# Side-chain substitutions in a minibinder against a Flavobacteriales methyltransferase domain

A phenylalanine at the end of a target helix is the landmark of this site, with a methionine and several acidic side chains nearby. The target is a methyltransferase small domain-containing protein from a Flavobacteriales bacterium, and a 72-residue minibinder meets it through its N-terminal loop and its second and third helices. Every structure and effect described here is predicted, and none rests on a binding measurement.

Target sequence: MKIISGSKKSHVIRAPNNLSIVRPTSGLVKESLFNILNNYFIFNEIKVLDLYAGIGNISYEFGSRGCNEIDSVDINFRCTNFIKKMAKELNFKIKTFTLSVDKFIMKNESKYDIIFADPPYPFLDKKYTDLINSIFDFNMINKGGLLVIEHHKKIELNKHKMFYFDKTYGGTTLSFFKKASL

Starting binder sequence: MILHGKSRRFRRRLLADPKFARYYRALKRAIKRMFRLTMAGEATEEVRERFLARRAYLIAKLRAEEERIRRQ

Folding the sequences together gives this model.
Amino acid sequence: MKIISGSKKSHVIRAPNNLSIVRPTSGLVKESLFNILNNYFIFNEIKVLDLYAGIGNISYEFGSRGCNEIDSVDINFRCTNFIKKMAKELNFKIKTFTLSVDKFIMKNESKYDIIFADPPYPFLDKKYTDLINSIFDFNMINKGGLLVIEHHKKIELNKHKMFYFDKTYGGTTLSFFKKASL
Amino acid sequence: MILHGKSRRFRRRLLADPKFARYYRALKRAIKRMFRLTMAGEATEEVRERFLARRAYLIAKLRAEEERIRRQ
């Protein structure tokens, strides 16, 4: 994977062979995501959460663009340990958590300006709804903050009461959610 | 995370204190109940607001008890 912009622009990150099958967000989808987020946030002023972080593709992009408060969650210790080592190498402020997303949500006391989630396949429609509901029911998003979910285009999340908008890129959709005004 | 980042010895002192342990168990029970209600689609606005208020109250109590124990 390659960092697109910021202090480590064009830096290539190589995962170990035993982690190379972890599917990262495509370069096109990542570029579009950060172009959208840049319209809403000043990255050095926010706290972000990367759920199902994998080998850290999204987390490093936030770090490179100046975010100093990044929490990365993955159940796989090999992934979180790789993120911890890479964050130290690149001088990014990333805190790693090795546990299931459900357990993280139940234990979390922090609020975030951006929560990004790229759950592994297969992830059924109900599991997406459960994830969205748990994030909002546990009040994990600051005022003006966004939840972003990357999912297959066949999954439709636009009927959720917190839905804001989506963007589709080939077979992949980014769905955005925010607190309702009323 | 109430116990996160604390030494193993200090976590043991906290959980051995009857008042701290009582608030901590109450917090864990409230969280598990809310998560169950969320997963069942039964988290109404009223239920969520009561949970958030209860969680905030218990966290504040736990932090106050932690301070008391730290000063011992």
């Amino acid at each position: 994977m390659k960092i697109i912009s910021g202090s480590k622009k064009s830096h290539v990150i190589r995962a170990p062979n035993n982690l190379s099958i972890v599917r990262p967000t495509s370069g096109l989808v990542k570029e579009s995501l950060f172009n959208i987020l840049n319209n809403y946030f000043i990255f050095n002023e926010i706290k972000v959460l990367d759920l199902y972080a994998g080998i850290g593709n999204i987390s490093y992009e936030f770090g490179s663009r100046g975010c100093n408060e990044i929490d990365s969650v993955d159940i796989n210790f090999r992934c979180t340990n790789f993120i911890k080592k890479m964050a130290k190498e690149l001088n990014f402020k990333i805190k790693t958590f090795t546990l299931s997303v459900d357990k993280f949500i139940m234990k979390n006391e922090s609020k975030y300006d951006i929560i990004f989630a790229d759950p592994p396949y297969p992830f059924l429609d109900k599991k997406y709804t459960d994830l969205i509901n748990s994030i909002f029911d546990f009040n994990m998003i600051n005022k003006g903050g966004l939840l972003v979910i990357e999912h297959h285009k066949k999954i439709e999340l636009n009927k959720h009461k917190m839905f804001y908008f989506d963007k589709t890129y080939g077979g992949t959709t980014l769905s955005f959610f925010k607190k309702a005004s009323l | 995370m109430i116990l996160h980042g604390k030494s193993r010895r200090f976590r043991r002192r906290l959980l051995a204190d009857p008042k701290f342990a009582r608030y901590y168990r109450a917090l864990k029970r409230a969280i598990k109940r809310m998560f169950r209600l969320t997963m069942a689609g039964e988290a109404t606005e009223e239920v969520r607001e009561r949970f958030l208020a209860r969680r905030a109250y218990l966290i504040a109590k736990l932090r106050a008890e932690e301070e008391r124990i730290r000063r011992q």

Each step modifies the reference, meaning the best design so far, and is compared with it. All substitutions are in the binder.

## Helices 2 and 3 around target F138

Step 1 combines F51->I and L52->Q on helix 3, and predicted affinity falls sharply. In the reference, F51 rests against target F138 and L52 against target N139, whereas the variant cannot be placed reliably on the target. Losing the contact between aromatic rings is a plausible cause, but the substitutions are not tested separately.

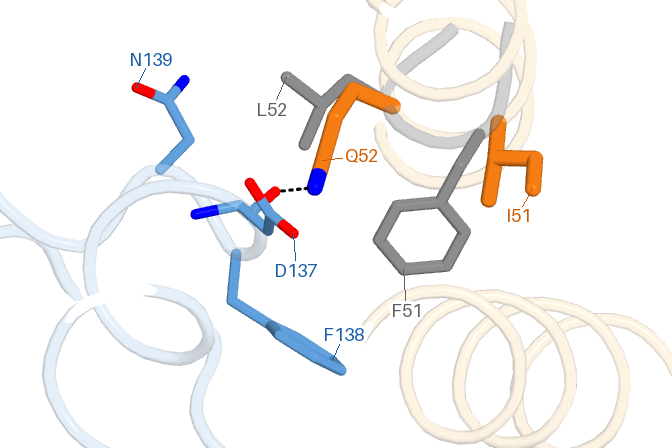
F51->I and L52->Q near target D137, F138 and N139, with old side chains in gray, new ones in orange and target residues in blue. Each close-up shows one of several predicted models, with close polar atoms joined by dashes; the text follows the consensus of the predictions, so the two can differ.

Step 2 pairs M39->S on helix 2 with A43->H in the following loop, and comes out far behind in the prediction. M39 lies against target D130 and hydrogen-bonds through its backbone to target K126, while A43 only grazes target D137. The variant has no dependable bound structure. Serine may give up useful packing, or histidine may crowd the loop.

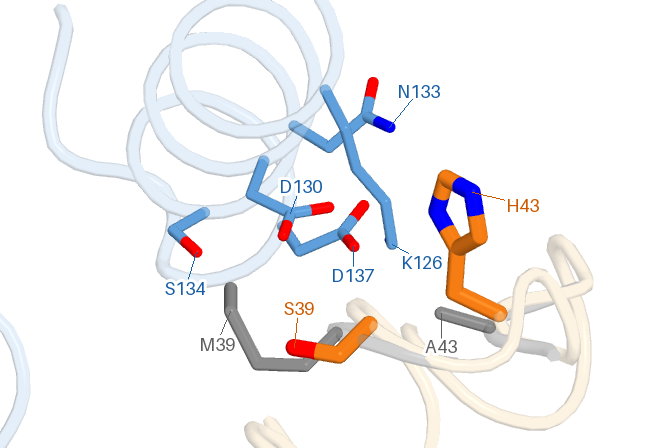
M39->S and A43->H beside target K126, D130, N133, S134 and D137.

In step 3, R55->Y has a strongly negative predicted effect. R55 reaches from helix 3 to hydrogen-bond with the backbone of target F138, and with tyrosine no convincing complex emerges. A rigid ring probably cannot present a donor where the long, flexible arginine does.

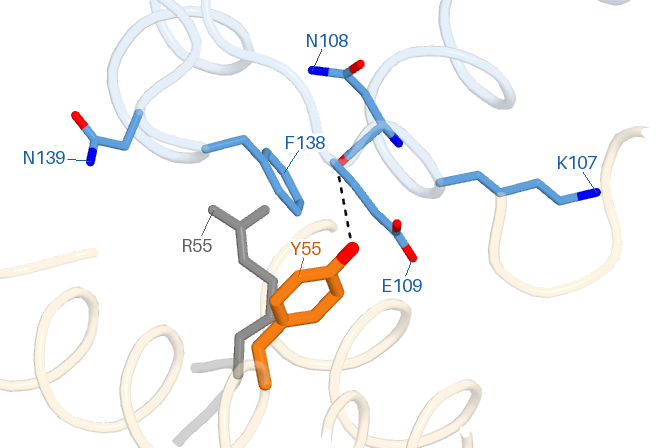
R55->Y with target K107, N108, E109, F138 and N139.

With R55->K in step 4, the design is expected to be a weaker binder. Lysine hydrogen-bonds to the backbone of target N108 instead of F138. Because the positive charge is retained, the result suggests that the reach and bonding geometry of arginine's guanidinium group matter here.

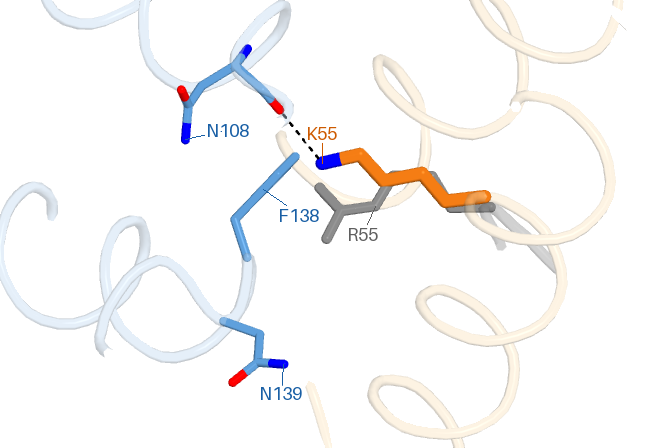
R55->K with target N108, F138 and N139.

Step 5 introduces I2->H and F35->Y, which together are expected to hurt badly. I2, in the N-terminal loop, bonds through its backbone to target E109, and F35 on helix 2 sits against target D102, M106 and F138. The variant's placement is uncertain. A tyrosine hydroxyl could be costly to bury in this partly nonpolar patch, although the histidine may also contribute.

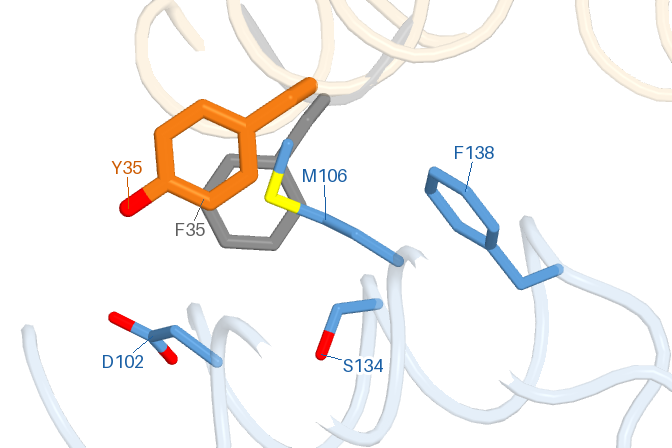
F35->Y, overlaid on the earlier design's pose, with target D102, M106, S134 and F138.

In step 6, M39->E and R55->E bring a steep fall in predicted affinity. No reliable pose remains to show the new contacts. Judging from the reference, E39 would face the like charge of target D130, and E55 could not donate a hydrogen bond to the backbone of target F138. Either could explain the loss.

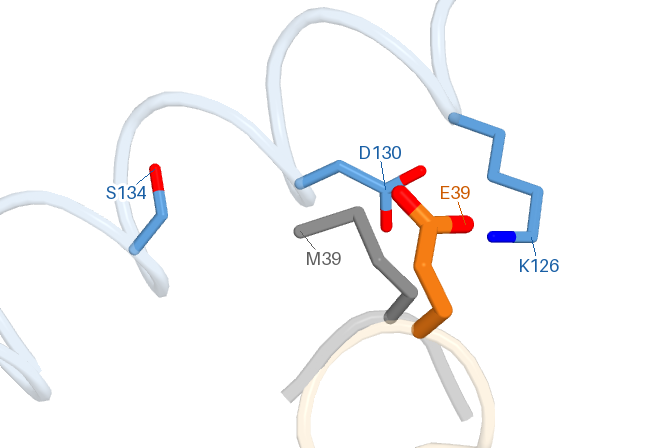
M39->E, overlaid on the earlier design's pose, with target K126, D130 and S134.

Step 7 joins M39->S with R48->A and comes out behind in the prediction. S39 keeps the backbone hydrogen bond to target K126 but loses the packing on D130. On helix 3, A48 scarcely reaches target D137, where arginine had rested. Binder I31 gains contact with target F138, apparently too little to offset the shortened side chains. The milder loss compared with step 2 hints that A43->H contributes there.

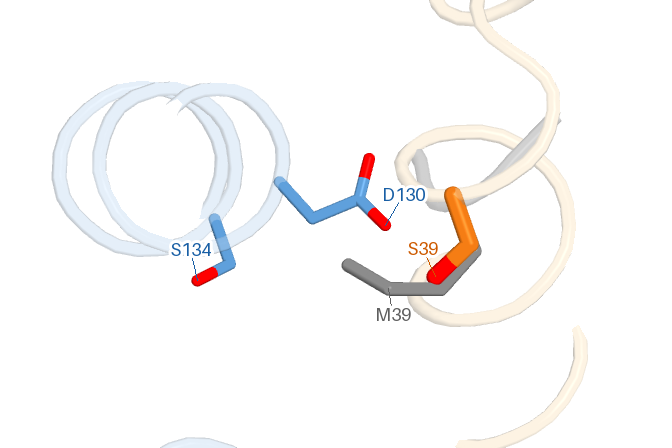
M39->S next to target D130 and S134.

## The helical face between target M106 and D137

Step 8 makes I31->Q on helix 2, and predicted affinity rises. Isoleucine simply leans on target M106, whereas glutamine keeps that contact and hydrogen-bonds to the M106 backbone. Its methylene groups and terminal amide seem suited to a spot where a nonpolar side chain adjoins an accessible peptide group. Elsewhere, binder M1 gains contact with target L99, H4 with target F97, and R55 bonds to the backbone of target N108, while M39 loses its bond to target K126. This design becomes the reference.

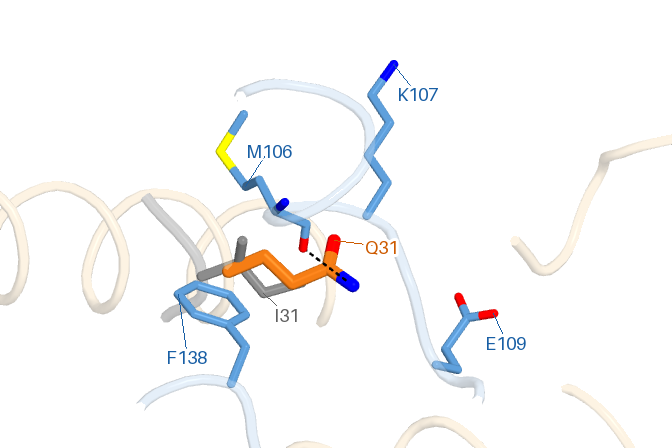
I31->Q with target M106, K107, E109 and F138.

In step 9, T38->S leaves predicted affinity essentially unchanged. On helix 2, T38 touches target N133, S134 and D137 and hydrogen-bonds to D137. Serine retains only the D137 packing and bond, and binder M1 loses contact with target L99. The hydroxyl therefore appears more important than the methyl group. The reference keeps T38.

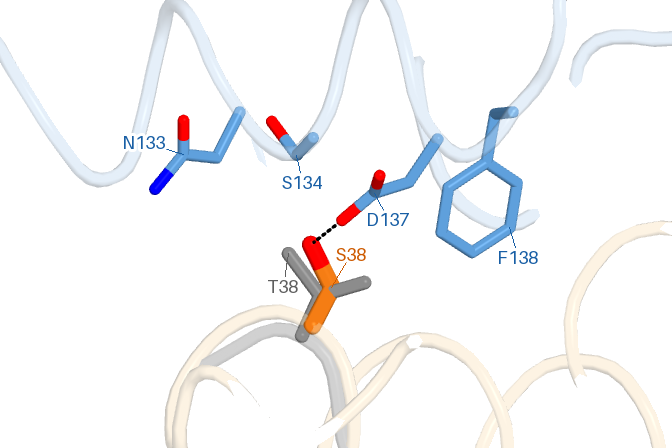
T38->S with target N133, S134, D137 and F138.

Step 10 combines F35->L and L52->M, giving a design expected to be a much weaker binder. L35 still meets target M106 and F138 but no longer D102. M52 adds target F138 to the existing N139 contact, while binder R55 loses its bond to the F138 backbone. Poorer filling at position 35 and disturbance of R55 are both plausible causes.

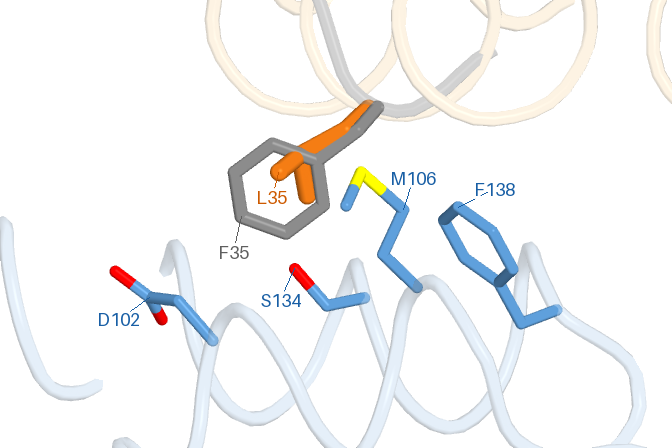
F35->L with target D102, M106, S134 and F138.

F35->W, in step 11, is expected to help. Tryptophan preserves the contacts of phenylalanine with target D102, M106 and F138 and extends to I105 and S134. The larger indole ring probably fills the space between the target helices more completely. W35 joins Q31 in the reference.

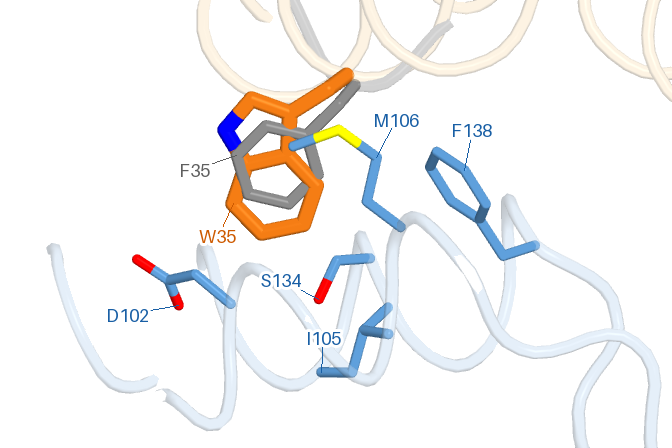
F35->W with target D102, I105, M106, S134 and F138.

Step 12 applies T38->I and R55->K, and the predicted effect is strongly negative. In the reference, T38 bonds to target D137 and R55 to the backbones of target N108 and F138; the variant yields no trustworthy complex. Lysine alone is unfavorable in step 4, and removing the hydroxyl at position 38 may compound that cost.

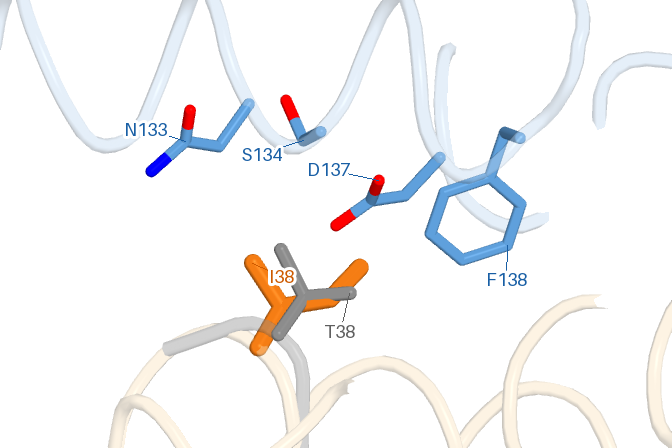
T38->I with target N133, S134, D137 and F138.

With T38->R in step 13, predicted affinity falls a long way. Arginine forms a salt bridge with target D137, bonds to the D130 backbone and touches F138, but gives up threonine's contact with N133. Its binder neighbors also lose packing: M34 on target D137, W35 on target I105 and M39 on target D130. The bulky side chain may keep helix 2 from seating closely, outweighing its favorable charge.

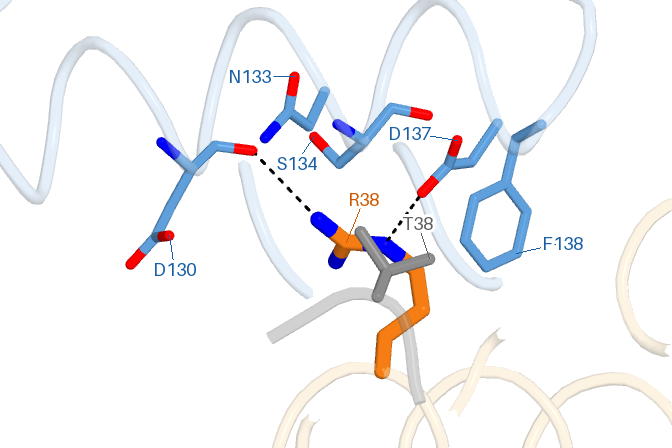
T38->R with target D130, N133, S134, D137 and F138.

Step 14 pairs K32->E with A43->G, and the combination is expected to hurt. Before and after, position 32 on helix 2 only brushes target M106, as loop position 43 does target D137. A salt bridge from binder R63 to target E109, also seen in the starting design, reappears. These contacts do not explain the loss.

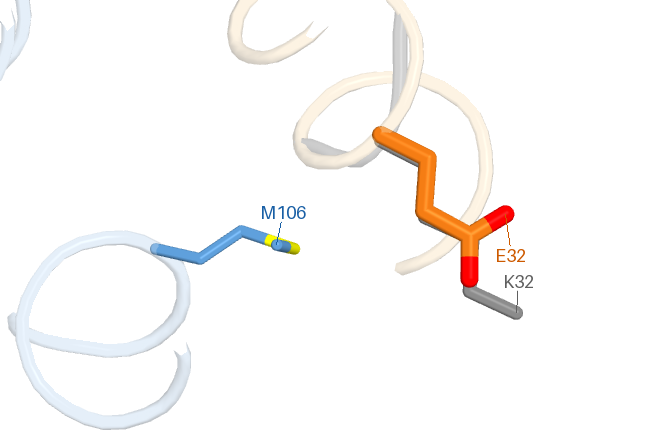
K32->E beside target M106.

## Helix 3 and the N-terminal loop

In step 15, F51->Y comes out behind in the prediction. Both rings lie against target F138, and the variant also shows the salt bridge between binder R63 and target E109. The contacts offer no clear cause, though the added hydroxyl may be partly buried without a partner.

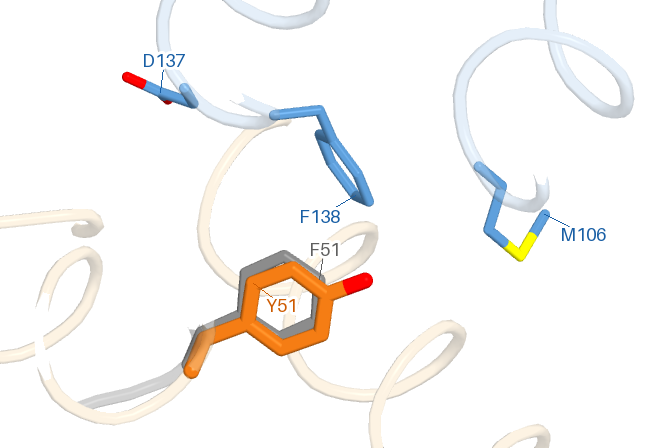
F51->Y with target M106, D137 and F138.

Step 16 makes I2->Y, and the predicted effect is neutral. Either residue bonds to target E109 through its backbone, which may explain the tolerance. Binder M1 gains a backbone-to-backbone bond with target K107 and R55 gains contact with target E109, but Q31 loses its bond to target M106. The reference retains I2.

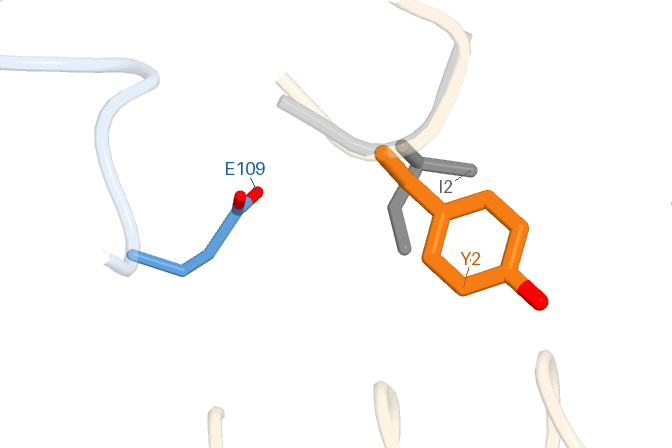
I2->Y beside target E109.

With R55->H in step 17, the design is expected to be a weaker binder. Histidine rests against target E109 and lacks arginine's hydrogen bonds to the backbones of target N108 and F138. It is probably too short to span these groups, consistent with the preference for arginine over the other replacements.

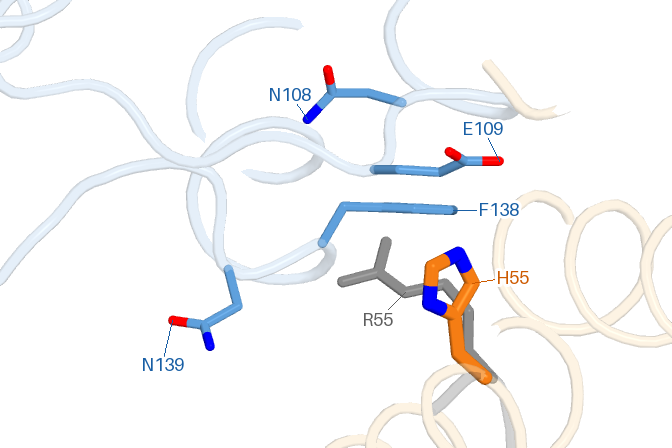
R55->H with target N108, E109, F138 and N139.

Step 18 combines H4->Y and L14->H, and comes out ahead in the prediction. In the N-terminal loop, H4 touches target K95 and F97. Tyrosine gives up K95, stays against F97 and hydrogen-bonds to the backbone of target T98 in the same strand. Position 14, on helix 1, has no persistent target contact with either side chain, and binder R63 regains its salt bridge to target E109. Tyrosine is the likelier contributor, but no variant isolates it. Both substitutions are carried forward.

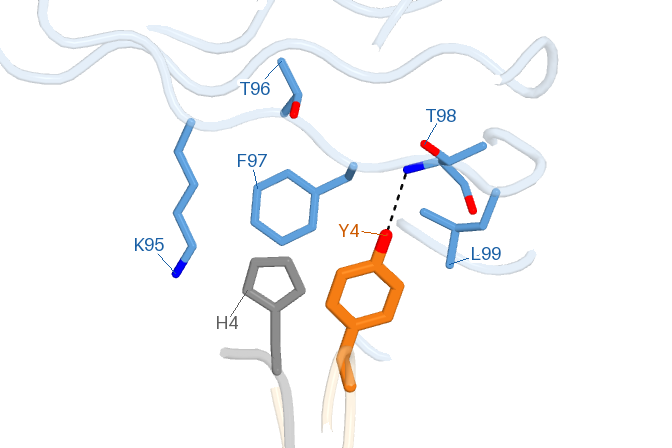
H4->Y with target K95, T96, F97, T98 and L99.

## The whole interface

The best design carries H4->Y, L14->H, I31->Q and F35->W. It is expected to be a much stronger binder than the starting design, and its interface is modelled with confidence.

Final binder sequence: MILYGKSRRFRRRHLADPKFARYYRALKRAQKRMWRLTMAGEATEEVRERFLARRAYLIAKLRAEEERIRRQ

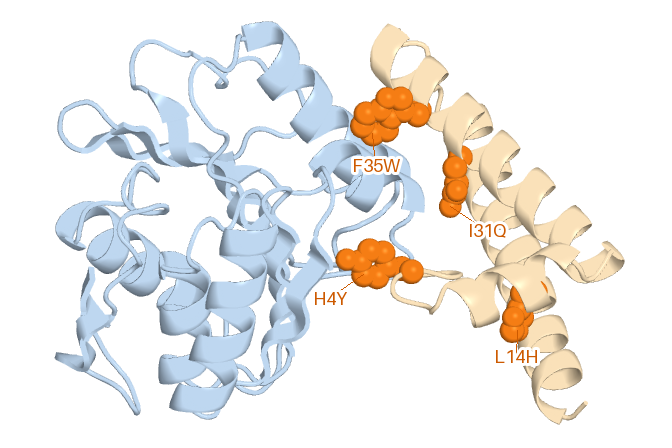
The final complex, with the target in pale blue, the binder in pale orange and side chains that differ from the start as orange spheres.

The predictions favor a nonpolar core over target M106 and F138, with tryptophan at binder position 35, phenylalanine at 51 and the untested M34 alongside. Around this core they favor side chains that hydrogen-bond to the target backbone: glutamine at 31 for M106, arginine at 55 for N108 and F138, and probably tyrosine at 4 for T98. Position 38 suits a small hydroxyl-bearing residue, threonine or serine, facing target D137.

The predictions argue against replacing binder R55, even with lysine, against arginine at 38 and against tyrosine at 51. Less certainly, because the evidence comes from paired substitutions, they also disfavor leucine or tyrosine at 35, shortening M39 or R48, and adding glutamate near this acidic surface.